A nanobody against a Prochlorococcus hydrolase

An arginine stood out on one helix of the target, an alpha/beta hydrolase from an unclassified Prochlorococcus. Its long, charged side chain lay beside a patch of leucines, valines and isoleucines, where the starting nanobody was modelled to sit. All structures and outcomes here came from computational prediction, and real binding may differ.

Target sequence: MKIKPSNLIKAIFGAGISLLINCPRGQSAEHIAFMSGAFKRTIPVSDLEYLANTGKTRGLLSDIIRLSNQDPKKIANLLSEKVELKLLVTSRLMHSKIGNVIIGRTTKVIYPSKVSKQSVSIPAIRSAAIKAIYQEQGKINLIDFIKAYPNRVMTVNIPELSKVLGKIESISDLIRFFSNSPLERLKEPKAKA

Starting nanobody: QVQLQESGGGLVQAGGSLRLSCTVSGRTDDIISLGWFRQAAGKGREFVAAMLDFATITYHTDSVKGRFTISKDSAKNTMYLQMNSLKPEDTAVYYCAHDTLLNLNFRPEDFDNWGQGTQVTVSS

Residues are numbered sequentially along each chain, without an antibody numbering scheme. That arginine was the target's Arg176, and the nanobody reached it from both CDR2 and CDR3. Each design added a pair of mutations to the best design so far and was compared with it.

The first design was T56S/L104Y. In CDR2, Thr56 had hydrogen-bonded to the backbone of the target's Glu84 through both its own backbone and its hydroxyl. In CDR3, Leu104 had rested against the target's Ile175, Arg176 and Ser179. Computed binding fell sharply, and the model could not place the nanobody with confidence. Serine keeps the hydroxyl, so the lost methyl group or the bulk of tyrosine may have been responsible.

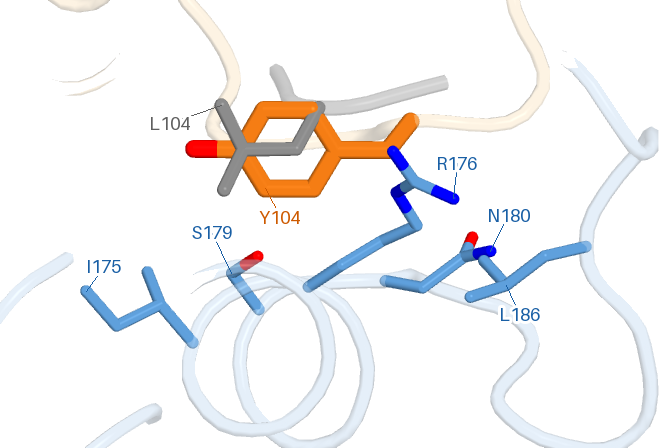
L104Y beside the target's Ile175, Arg176 and Ser179, with the old side chain gray, the new one orange and target residues blue. Only one of the repeated predictions is pictured each time, with dashes for its possible hydrogen bonds; only those that persist from model to model count as bonds in the text.

F54W/Y59T changed aromatic residues in CDR2. Phe54 had lain against the target's Leu85, Lys86, Val89 and Leu93, while Tyr59 had touched Arg176 and hydrogen-bonded to the backbone of Ser172. This was a much poorer predicted binder, with no dependable placement. Tryptophan may have been too large for the patch, and threonine was probably too short to stand in for tyrosine.

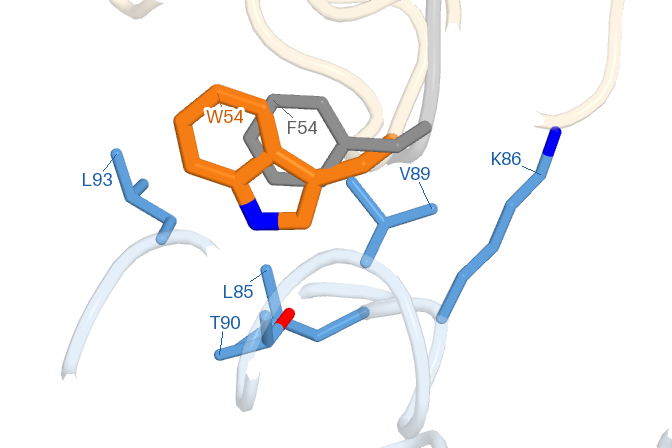
F54W with the target's Leu85, Lys86, Val89 and Leu93.

T56I/L104V returned to the threonine beside the target's Glu84 and the leucine against Ile175 and Arg176. The predicted loss was large, and the binding mode became uncertain. Isoleucine has no hydroxyl to offer, and valine reaches less far than leucine, so either could have loosened the fit.

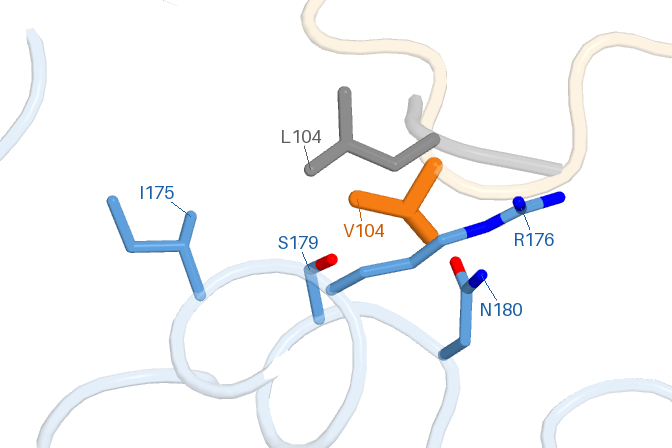
L104V laid onto the earlier design's pose, near the target's Ile175, Arg176 and Ser179.

In F54K/L104F, lysine replaced the ring on the target's Val89 and Leu93, and phenylalanine replaced the leucine beside Arg176. The pair was predicted to destabilize the complex severely, leaving no reliable structure. A positive charge seemed ill suited to a greasy patch next to the target's Lys86, though the larger residue at 104 may also have contributed.

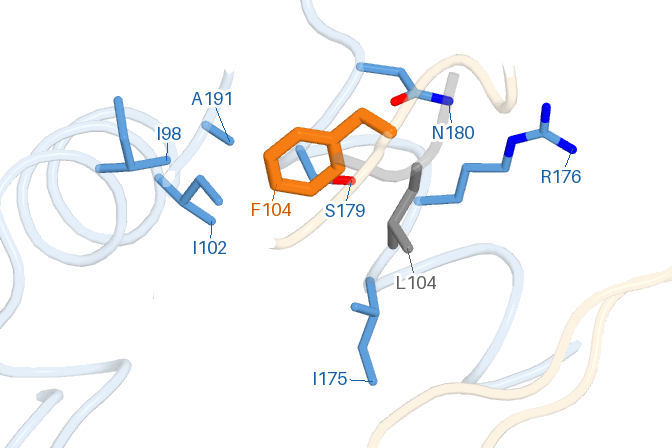
L104F laid onto the earlier design's pose, near the target's Ile175, Arg176 and Ser179.

F54L/T100F made Phe54 a leucine on that same patch and added a ring at CDR3's Thr100, which had no lasting contact with the target. Computed binding went far down, and no clear arrangement emerged. Leucine may have covered the patch less well, or the new ring may have disturbed CDR3.

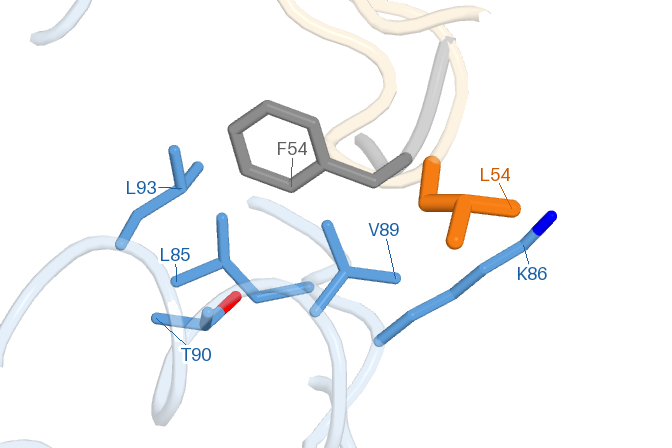
F54L laid onto the earlier design's pose, with the target's Leu85, Val89 and Leu93.

T56R/F106I altered the threonine bonded to the target's Glu84 and a CDR3 phenylalanine that leaned on Arg176. The result was a far poorer predicted binder whose position was unresolved. Arginine could in principle pair with glutamate, but the mutations removed both a hydroxyl and a flat ring, the kind of surface an arginine often lies against.

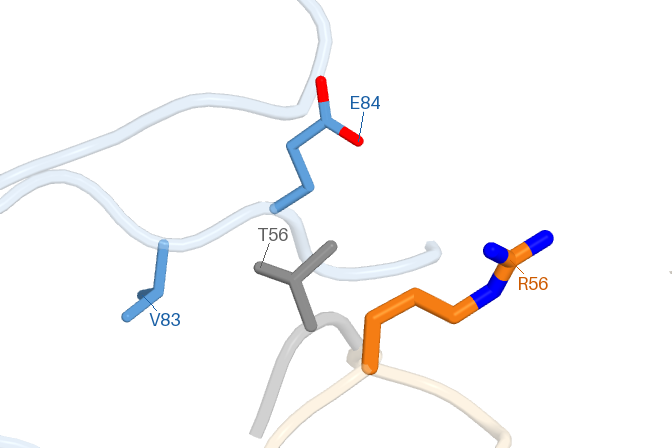
T56R laid onto the earlier design's pose, beside the target's Val83 and Glu84.

I32L/L101G changed CDR1's Ile32, which had contacted the target's Leu93, and CDR3's Leu101, which had contacted Lys190. Computed binding went up, and this became the best design so far. The nanobody shifted, with Leu32 only grazing the target's Leu93 and Gly101 just brushing Ile98. Its Asp53 gained a backbone hydrogen bond to Lys86, while Phe54 stopped packing against that lysine and Asp110 lost its bond to Lys190. Glycine may have let the loop settle more comfortably, but the contacts did not clearly explain the gain.

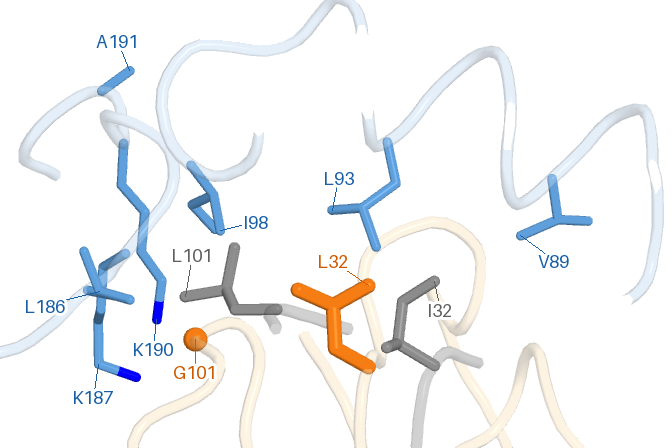
I32L/L101G with the target's Leu93, Ile98 and Lys190.

On that new background came F54M/L102S. Phe54 still covered the target's Leu85, Val89 and Leu93, and CDR3's Leu102 touched Ser179. A large predicted loss followed, with no trustworthy docking. Flexible methionine may have been a weak substitute for a rigid ring, and serine gave up hydrophobic surface as well.

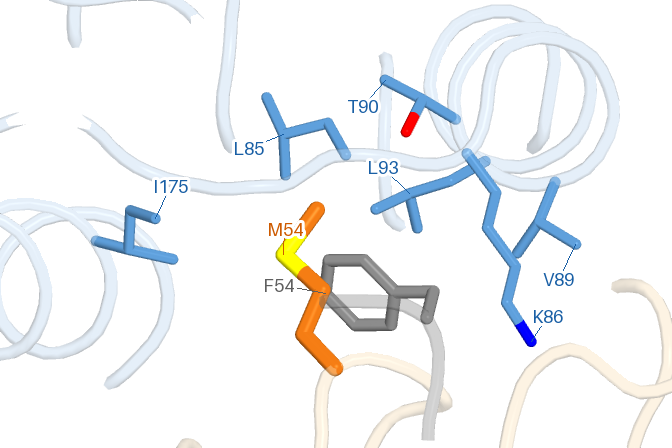
F54M with the target's Leu85, Val89, Leu93 and Ile175.

S33I/D112E involved Ser33 in CDR1 and Asp112 in CDR3, neither of which had held a steady contact. The design was a better predicted binder, and both mutations were carried forward. Glu112 formed a salt bridge with the target's Lys187, plausibly thanks to its longer reach. Ile33 still made no consistent contact, though an indirect contribution remained possible.

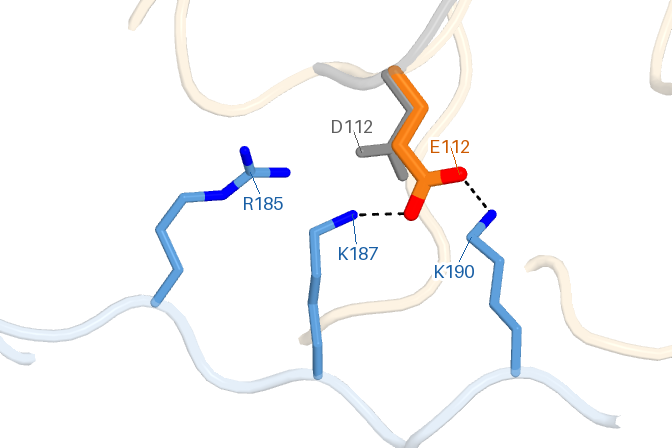
D112E near the target's Arg185, Lys187 and Lys190.

F54M/T56V replaced the ring on the target's Leu85, Val89 and Leu93 along with the threonine at Glu84. Computed binding dropped steeply, and the model found no convincing complex. Valine has threonine's shape without its hydroxyl, so a lost hydrogen bond was a possible cause, but Met54 had also appeared in an earlier large loss.

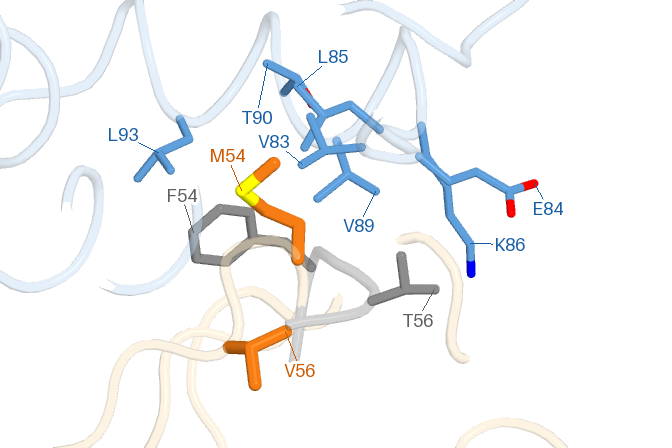
F54M/T56V along the target's Glu84, Leu85, Val89 and Leu93.

L52Y/G101R enlarged residues that had made only glancing contact, Leu52 in CDR2 with the target's Ile175 and Gly101 with Ile98 and Lys187. This was predicted to destabilize the complex greatly, and its geometry was left in doubt. Tyrosine may have crowded the interface, and arginine may have been repelled by the target's nearby lysines.

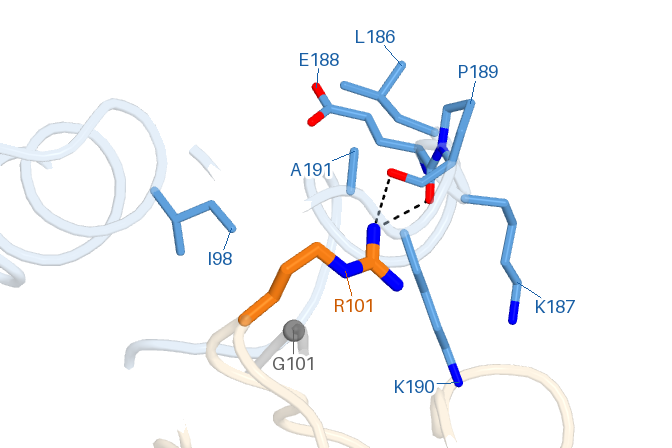
G101R near the target's Ile98, Lys187 and Lys190.

Y59T/N105W removed the tyrosine at the target's Ser172 and Arg176 and a CDR3 asparagine that hydrogen-bonded to Asn180. It made a much poorer predicted binder, without a settled orientation. Both mutations took away side chains that had formed hydrogen bonds, which may explain the result.

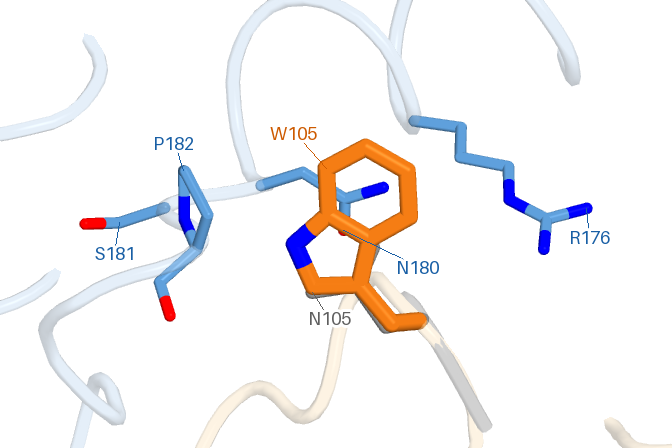
N105W laid onto the earlier design's pose, near the target's Arg176 and Asn180.

G101A/F111T added a methyl group to the glycine skimming the target's Ile98 and Lys187, and replaced CDR3's Phe111, which had no persistent target contact. The predicted loss was again large, with the nanobody's location unclear. The contacts offered little explanation. The shifted loop may have needed glycine's flexibility, or Phe111 may have supported it from within.

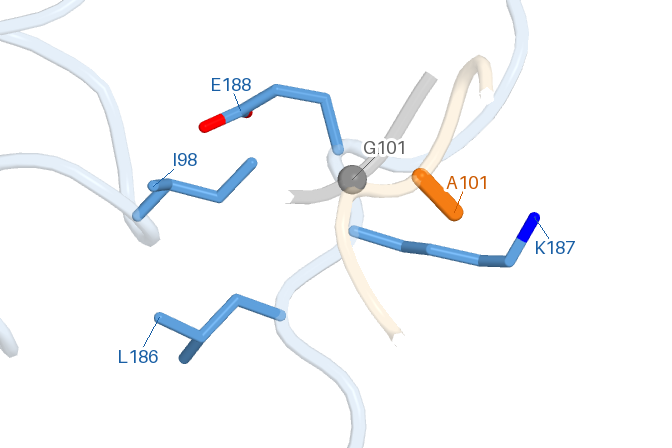
G101A laid onto the earlier design's pose, near the target's Ile98 and Lys187.

T56R/E112Y changed the threonine bonded to the target's Glu84 and the glutamate paired with Lys187. Computed binding went down heavily, although this time a complex could be described. Arg56 formed a salt bridge with the target's Glu84, but the backbone hydrogen bonds there were gone. Tyr112 lay against Lys190, leaving no bridge to Lys187. The nanobody's Asn103 and Asp110 reached the target's Arg185, and Asp110 gained a backbone bond to Lys187. Apparently the new contacts could not replace those lost.

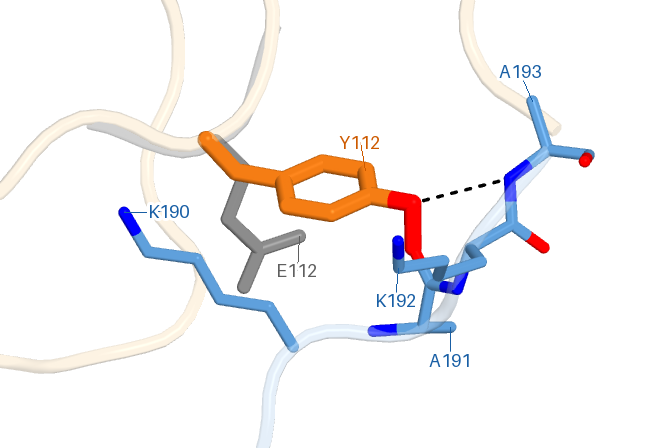
E112Y, with the old binder laid onto the new pose, near the target's Lys190, Ala191 and Lys192.

In I57Y/D110Q, CDR2's Ile57 had nestled among the target's Val83, Ser172 and Ile175, while Asp110 no longer had a regular partner. The design was a far poorer predicted binder and could not be docked reliably. Tyrosine was perhaps too long for that hydrophobic niche, though the loss of a negative charge could also have mattered.

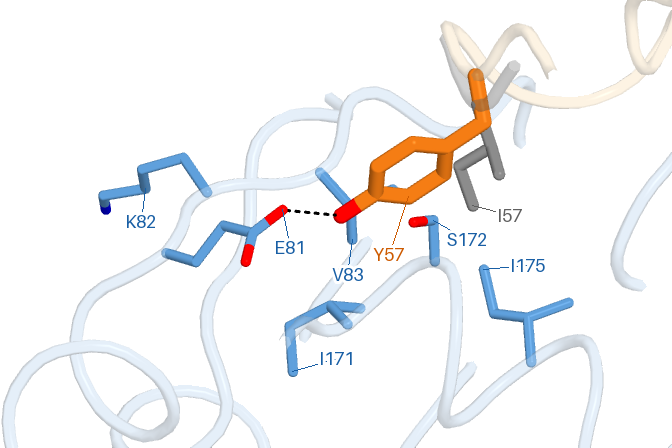
I57Y with the target's Val83, Ser172 and Ile175.

D99S/L102F changed CDR3's Asp99, in faint contact with the target's Lys187, and Leu102, which by then rested on the target's Ile102. The mutations brought a predicted gain and were kept. Ser99 had no stable contact, while Phe102 reached the target's Leu93 as well as Ile102. The nanobody shifted again, so that Phe54 regained its packing on Lys86 and Ala55 met Leu85, while Asp53 and Asn105 lost their backbone bonds to Lys86 and Asn180, respectively. Fuller coverage of the hydrophobic surface was a likely reason, although neither mutation was tested alone.

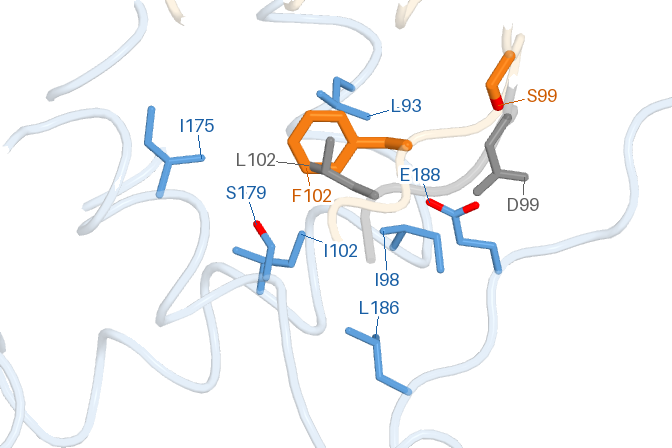
D99S/L102F with the target's Leu93, Ile98, Ile102 and Ile175.

That design was the best overall. It carried I32L/S33I/D99S/L101G/L102F/D112E and was a far better predicted binder than the start, with a confidently modelled interface.

Final nanobody: QVQLQESGGGLVQAGGSLRLSCTVSGRTDDILILGWFRQAAGKGREFVAAMLDFATITYHTDSVKGRFTISKDSAKNTMYLQMNSLKPEDTAVYYCAHSTGFNLNFRPEDFENWGQGTQVTVSS

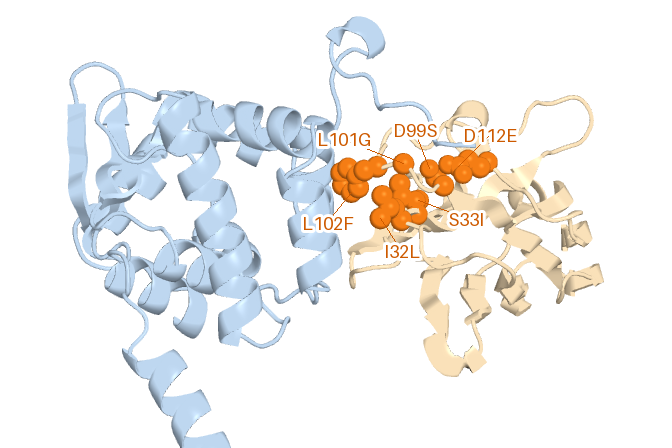
The final complex, with the target pale blue, the nanobody pale orange and side chains that differ from the start as orange spheres.

Because mutations always came in pairs, the preferences at single positions remained inferences. In CDR2, the predictions favored Phe54 on the target's Leu85, Val89 and Leu93, Thr56 hydrogen-bonded to Glu84, and a compact hydrophobic Ile57 between Val83 and Ile175. Around the target's Arg176, they favored the nanobody's aromatic Tyr59 and Phe106 and a leucine at 104, with Thr58 and Tyr59 bonding to Ser172.

The room for change lay mostly elsewhere in CDR3, where the predictions favored glycine at 101 and a hydrophobic ring at 102 facing the target's Leu93 and Ile102. Glutamate at 112 also accompanied a predicted gain, though its salt bridge was not among the final contacts. The changes to avoid were substitutions at 54, 56, 59 and 104, even conservative ones, and trading backbone hydrogen bonds for a charge pair. Every design that altered those positions was a much poorer predicted binder.